A minibinder for a MarR family transcriptional regulator

The target was a MarR family winged helix-turn-helix transcriptional regulator from Enterobacterales.

Target sequence: MFSSEISEFRYQLTRLARQLRRISQNDPQSWSRMLVVSAIDRMGNNVTPSELAMAEDIYSSNLAVILRQLEEEGMVERKTDATDRRKTRVRLTEKGCSVLAETPR

Starting binder sequence: QISLFELARPKEDRKLARAILAAIRVMQGGDEEEEEEEEEFAGLSAKDAVEVLKSMDPDDIKYLIEFAKAFQ

The two are predicted to dock like this:
Amino acid sequence: MFSSEISEFRYQLTRLARQLRRISQNDPQSWSRMLVVSAIDRMGNNVTPSELAMAEDIYSSNLAVILRQLEEEGMVERKTDATDRRKTRVRLTEKGCSVLAETPR
Amino acid sequence: QISLFELARPKEDRKLARAILAAIRVMQGGDEEEEEEEEEFAGLSAKDAVEVLKSMDPDDIKYLIEFAKAFQ
């Protein structure tokens, strides 16, 4: 009997790889933006750039550029930290949240 | 057009990413004992995940690795 866990893993890897290949060929920079937007959401949607950078390997060299791009696109915004005005917090805008949730307004 | 952000949200893709990372660490000579906590995809061991990855097209593996690093 073939293991159903192994078969499911192979199926999901194949599905995912095909989707990622298509996206990478059509819009290479969307990959980086997706990574950062997802991280902001998973980390509580109220994070400092330093906290994001500590999520190693994924955000190491281009985080500042990516955050600026996302801000220019209206996907994220920066707010002064409530307790320390020298710190900046990043969160998803309504537009950024809508893309993740795919909930129309 | 399917948004890249749709790929980042499903709980199954998050578990998948963790299994891929665990398998990669084993393939690079990592400690399998540390990877037991990475058995989050349908009970799949890191060792079994390695066997599946070895059977796949190398070009596809490249994309999967980059995706998995996003979900650490």

All structures and outcomes here were computed, and none was confirmed by experiment.

Trial 1 made the binder swaps R9H, F67L and K69P. F67, in helix 4, lay against target L16, L20 and W31, while R9 and K69 made no lasting contact. The variant ranked worse than the starting design and could not be placed reliably on the target. Leucine may have covered the hydrophobic patch less fully, or proline may have disrupted the helix.

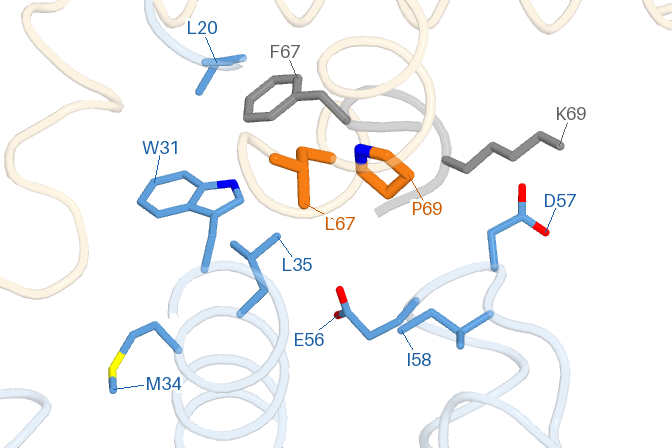
F67L and K69P with target residues including L20, W31, M34 and L35, showing old side chains in gray, new ones in orange and target residues in blue. The close-ups each come from a single predicted structure, whose polar contacts are dashed; only those that persist from model to model count as bonds in the text.

Trial 2 combined L7H, L16V and L44F. Binder L7 touched target Q19 and I23, binder L16 met target F9, Q12, L13 and L16, and binder L44 rested on target E5, I6 and F9. The modelled interaction got weaker, and the binding arrangement was uncertain. Each swap changed a contacting leucine's polarity or size, so any could have spoiled the fit.

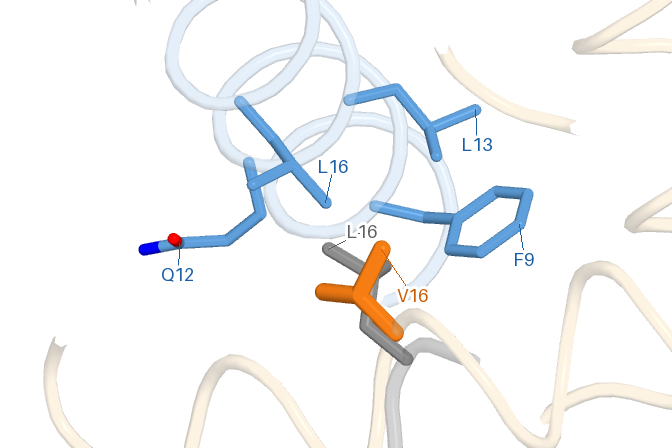
L16V laid onto the earlier design's pose, with target F9, Q12, L13 and L16.

Trial 3 tested R14M, at a helix 2 position with no consistent hold on the target. The swap was predicted to be tolerated, ranking about level with the running best, and was not adopted. No dependable pose emerged, but the arginine seemed to contribute little at this stage.

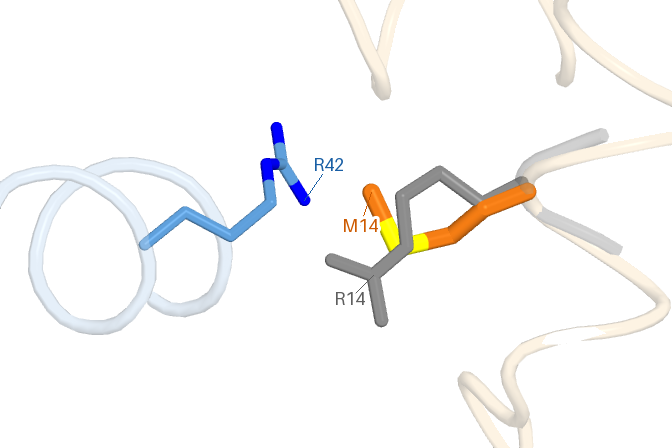
R14M laid onto the earlier design's pose, with target R42.

In trial 4, L44Q replaced the loop leucine that lay over target E5, I6 and F9. The design ranked worse. Its placement was unresolved, but a polar amide was probably a poor partner for the target's isoleucine and phenylalanine.

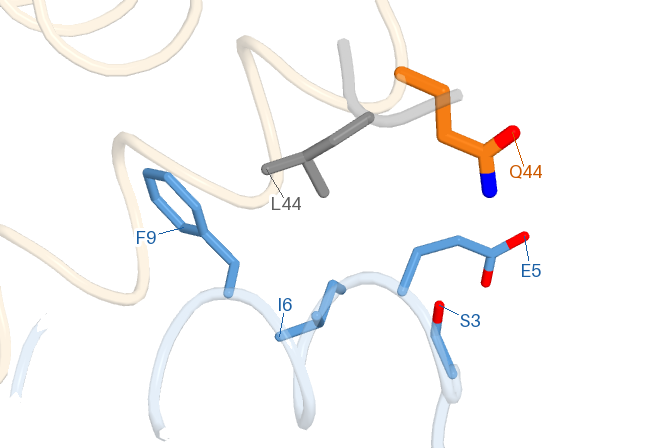
L44Q laid onto the earlier design's pose, with target S3, E5, I6 and F9.

Trial 5 brought together I20V, D60E and F71W. Binder I20 touched target L13, binder D60 lay by target A17 and formed a salt bridge with target R21, and binder F71 had no regular partner. The set was predicted to be damaging and gave no trustworthy pose. Valine shortened a hydrophobic contact and glutamate moved a charge outward, though neither could be singled out.

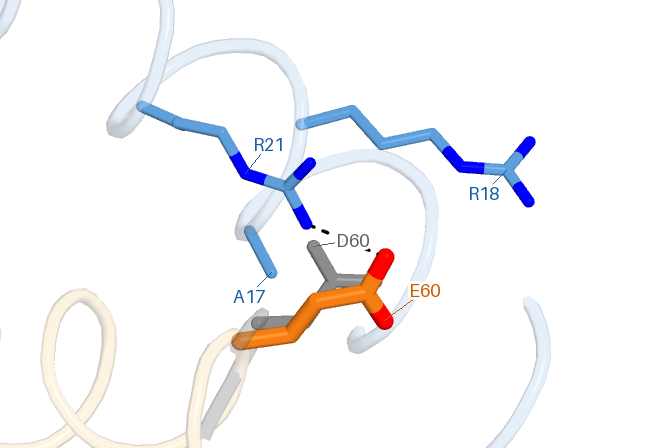
D60E with target A17, R18 and R21.

Trial 6 introduced A42L, E66K and A70L. Binder A42, in a loop, only grazed target E5. In helix 4, E66 lay against target W31 and A70 just reached target L35. The modelled interaction got stronger, and this became the running best. Binder L42 now met target E5 and E8, binder K66 stayed on target W31, and binder L70 covered target W31, M34 and L35, with a backbone hydrogen bond to target S38. Contacts from binder L44 to target I6 and binder S55 to target R10 were lost. The leucines plausibly filled space the alanines had left empty, but the credit belonged to the set.

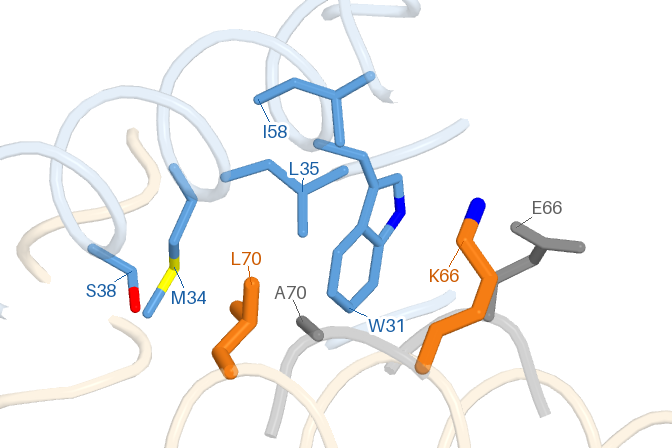
A70L and E66K with target W31, M34, L35, S38 and I58.

Trial 7 changed helix 4 with D60Q, Y63A and K66L. D60 held the salt bridge to target R21, Y63 spanned target L20, R21 and S24, and K66 touched target W31. The variant ranked far worse, with no reliable placement. Removing a charge pair and a large contacting side chain together may have stripped too much from this helix.

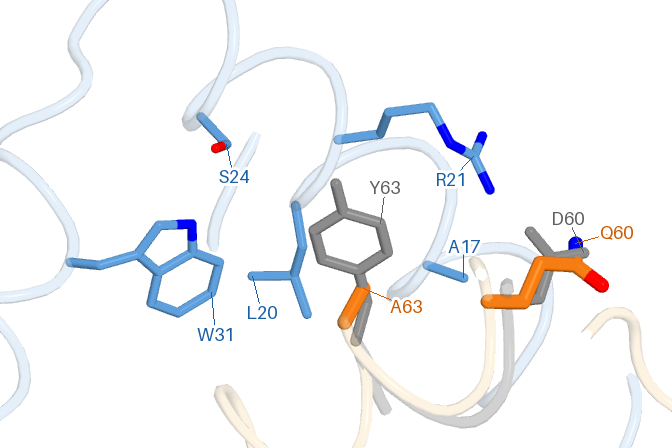
Y63A and D60Q with target A17, L20, R21, S24 and W31.

Trial 8 made F5Y, R9A and Y63M. Binder F5, in helix 1, touched target M75 and V99, binder R9 had no stable partner, and binder Y63 lay across target L20, R21 and S24. The combination was predicted to be advantageous, and all three swaps entered the running best. Binder Y5 now sat against target P104, binder M63 met target L20 and W31, and binder A9 stayed clear. Binder K66 and L70 left target W31, K66 moving to target L35. Binder K69 gained a backbone hydrogen bond to target R42, and binder L44 regained target I6. Aromatic rings often stack well on proline, and flexible methionine suits hydrophobic surfaces, so either could have helped.

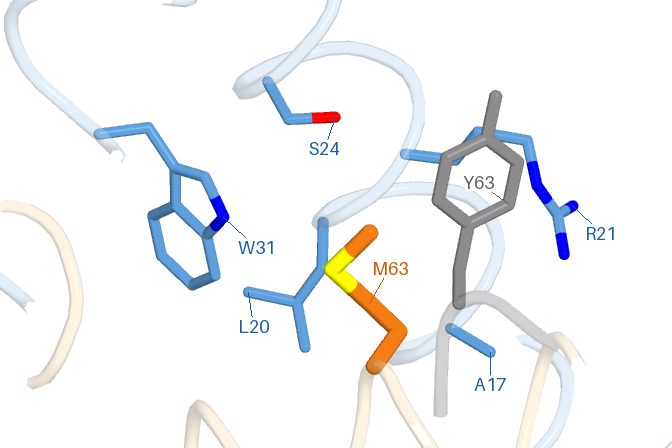
Y63M with target A17, L20, R21, S24 and W31.

Trial 9 tried Y5L, R18I and L53H. Binder Y5 rested on target P104, binder R18 had no persistent contact, and binder L53, in helix 3, touched target L13. The modelled interaction got much weaker, and the pose was uncertain. Losing the ring beside the proline and putting polar histidine against a leucine were both plausible causes.

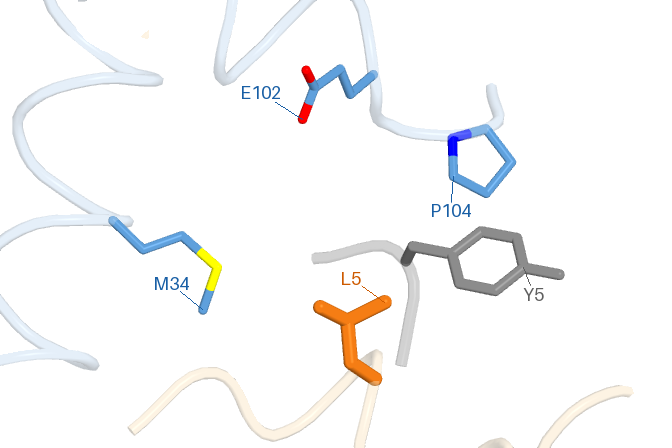
Y5L laid onto the earlier design's pose, with target M34, E102 and P104.

Trial 10 combined L4H, F41I and Q72A. Binder L4 touched target M34 and T103, binder F41 lay on target F9 and Q12, and binder Q72 met target R42. The result ranked far worse. None of the new residues held a contact, and the binder shifted, its L42 moving from target E5 and E8 to F9 and its M63 leaving target W31. Giving up several separate footholds probably let it slide.

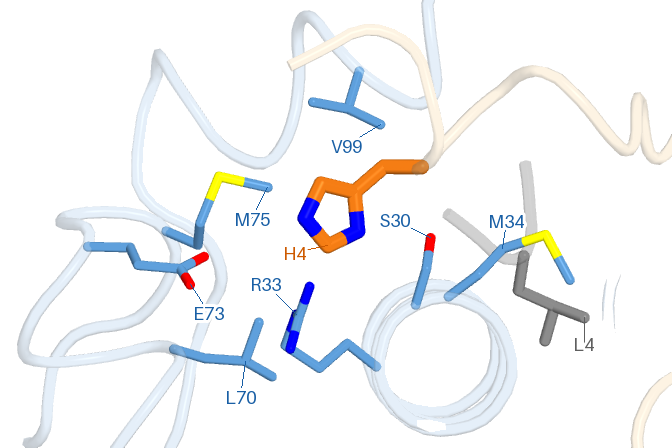
L4H with the old binder laid onto the new pose, and target residues including S30, R33, M34, M75 and V99.

Trial 11 made D48M, K66L and Q72Y, where the old residues touched target M1, L35 and R42, respectively. The swaps were predicted to be severely damaging. Binder M48 reached target F2, binder L66 met target W31 and L35, and binder L70 regained target W31. However, binder Y72 only brushed target R42 and R105, and binder K69 lost its packing against target R42. The looser hold on that arginine may have mattered, and the added hydrophobic contacts did not rescue the design.

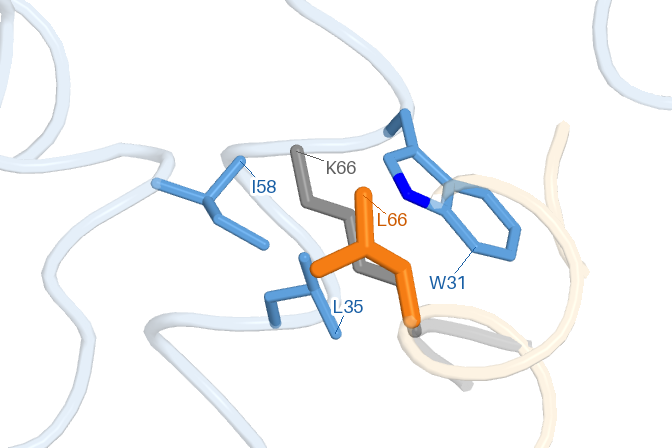
K66L with target W31, L35 and I58.

Trial 12 tested F41Y alone, adding a hydroxyl to the loop ring that lay against target F9 and Q12. The modelled interaction got much stronger, and Y41 joined the running best. The tyrosine kept target F9 but no longer touched Q12. Elsewhere, binder R14 came against target R105, and binder F71 formed a backbone hydrogen bond with it. A ring with a polar tip may have suited this partly polar edge, but the local contacts did not explain so large a gain.

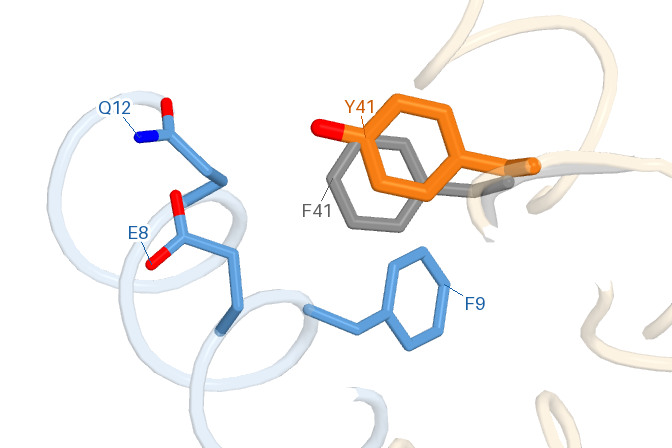
F41Y with target E8, F9 and Q12.

In trial 13, D48E lengthened a helix 3 residue that made no lasting contact in the running best. The variant ranked far worse. Binder E48 only skimmed target M1, while hydrogen bonds vanished from binder S55 to target R10 and from binder L70 and F71 to target R105. Aspartate often stabilizes the start of a helix, so the effect may have been indirect, though the contacts could not establish this.

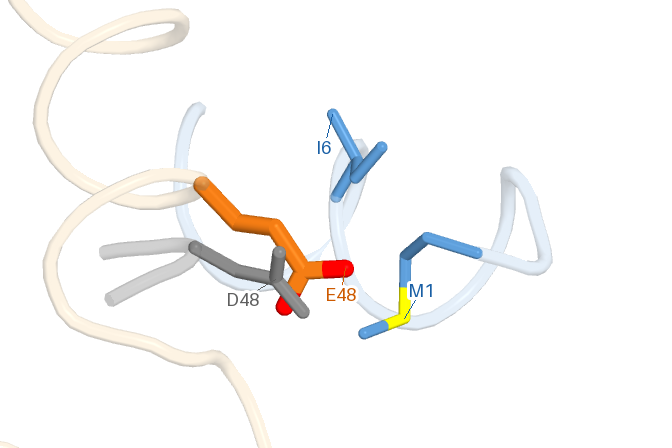
D48E with target M1 and I6.

Trial 14 made L70F, replacing a leucine that touched target L35 and formed a backbone hydrogen bond with target R105. The swap was predicted to be highly damaging. Binder F70 spread over target M34, L35, S38 and T103, and binder K66 regained target W31, but the hydrogen bond disappeared. Binder Y5 lost target P104, binder R14 lost target R105, and binder L7 moved from target M34 to I23. The bulkier ring probably displaced the target's C-terminal tail, at a cost its wider contact could not repay.

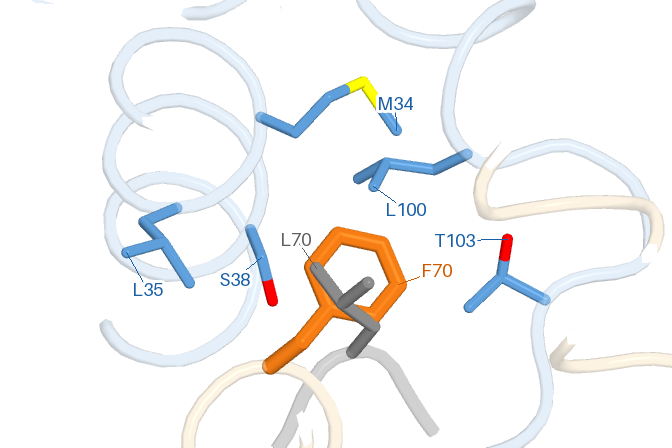
L70F with target M34, L35, S38, L100 and T103.

Trial 15 returned to I20V, now alone, trimming the helix 2 residue that rested on target L13. The modelled interaction weakened sharply. Binder V20 scarcely reached that leucine, binder L53 lost it too, and binder Y5 and R18 let go of target P104 and R105. Helix 4 gained contacts with target R21 and W31, without making up the loss. One missing methyl group apparently loosened the cluster around target L13, consistent with trial 5.

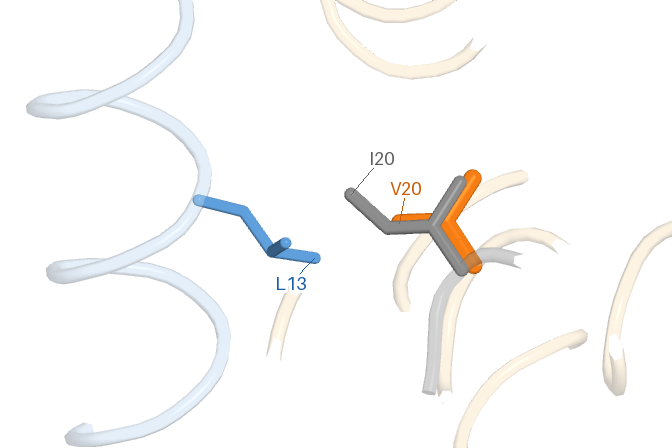
I20V with the old binder laid onto the new pose, and target L13.

Trial 16 used Y5S to remove the ring lying against target P104. The design ranked far worse. Binder S5 made only glancing contact with target E102, and binder R14, L70 and F71 all lost target R105, although binder Q1 gained a backbone hydrogen bond to target D27. The tyrosine had probably helped hold the target's tail in place.

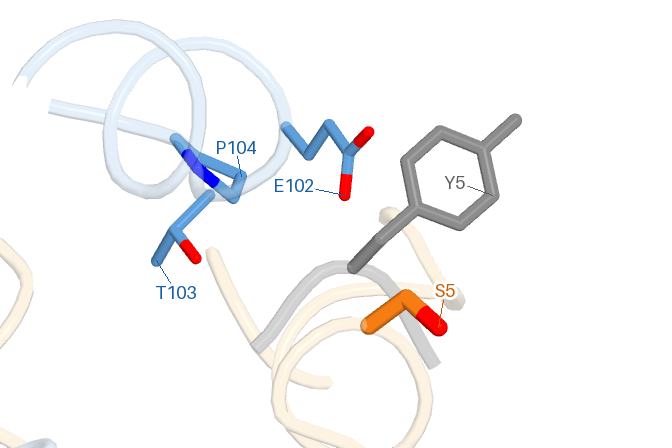
Y5S with target E102, T103 and P104.

Trial 17 combined L4Q, Y5Q and E51H. Binder L4 touched target M34 and T103, binder Y5 touched target P104, and binder E51 had no regular partner. The modelled interaction got much weaker. Binder Q4 kept the leucine's contacts, added target L100 and hydrogen-bonded to target T103, while binder H51 stayed clear. Binder Q5 lay on target E102 instead of P104, and binder L70 and F71 again lost their bonds to target R105. The resemblance to Y5S suggested the missing ring as a cause, though it was not isolated here.

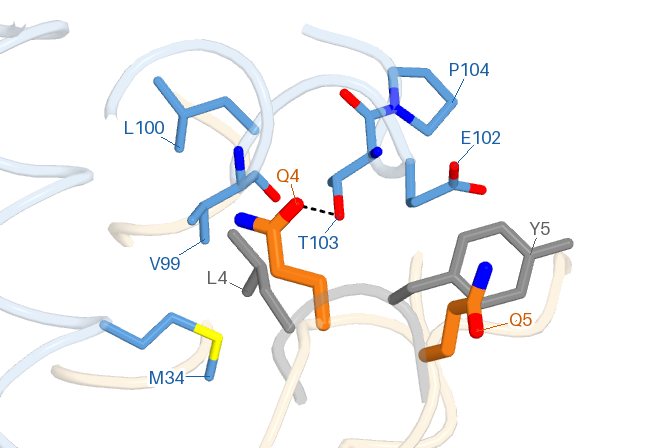
L4Q and Y5Q with target M34, V99, L100, E102, T103 and P104.

The best design overall came from trial 12 and carried F5Y, R9A, F41Y, A42L, Y63M, E66K and A70L. It ranked far better than the start, and its interface was predicted with confidence.

Final binder sequence: QISLYELAAPKEDRKLARAILAAIRVMQGGDEEEEEEEEEYLGLSAKDAVEVLKSMDPDDIKMLIKFAKLFQ

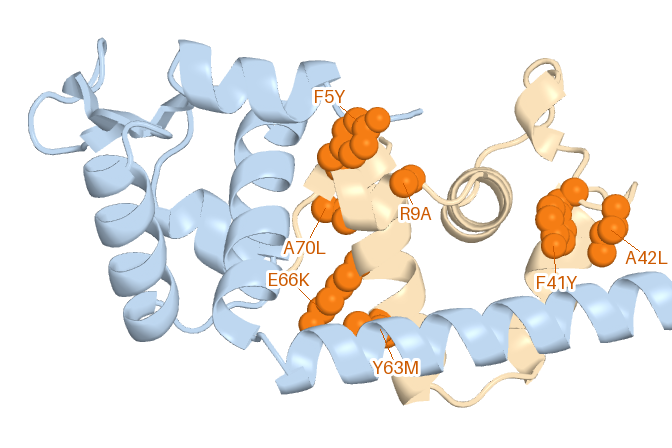
The whole final complex, with the target in pale blue, the binder in pale orange and side chains that differ from the start as orange spheres.

The predictions favored close hydrophobic cover of the target's helical face of F9, L13, L16 and L20. Binder L16, I20, Y41, L44, L53, L64 and F67 supplied much of it. Single swaps supported isoleucine over valine at binder position 20, tyrosine over phenylalanine at 41, and leucine over glutamine at 44. Binder D13 and D60 flanked this face with salt bridges to target R15 and R21, although neither was tested alone.

The predictions also favored engaging target W31, M34 and L35 together with the tail at P104 and R105. This called for an aromatic ring at binder position 5, a leucine rather than a bulkier ring at 70, and hydrogen bonds to target R105. Binder L42, M63 and K66 belonged to the favored design but arrived only in groups, and aspartate was preferred to glutamate at binder position 48 for unclear reasons. The changes to avoid were shrinking the side chains that covered the hydrophobic face, making them wholly polar, and gaining local contacts at the expense of the hold on the target's tail.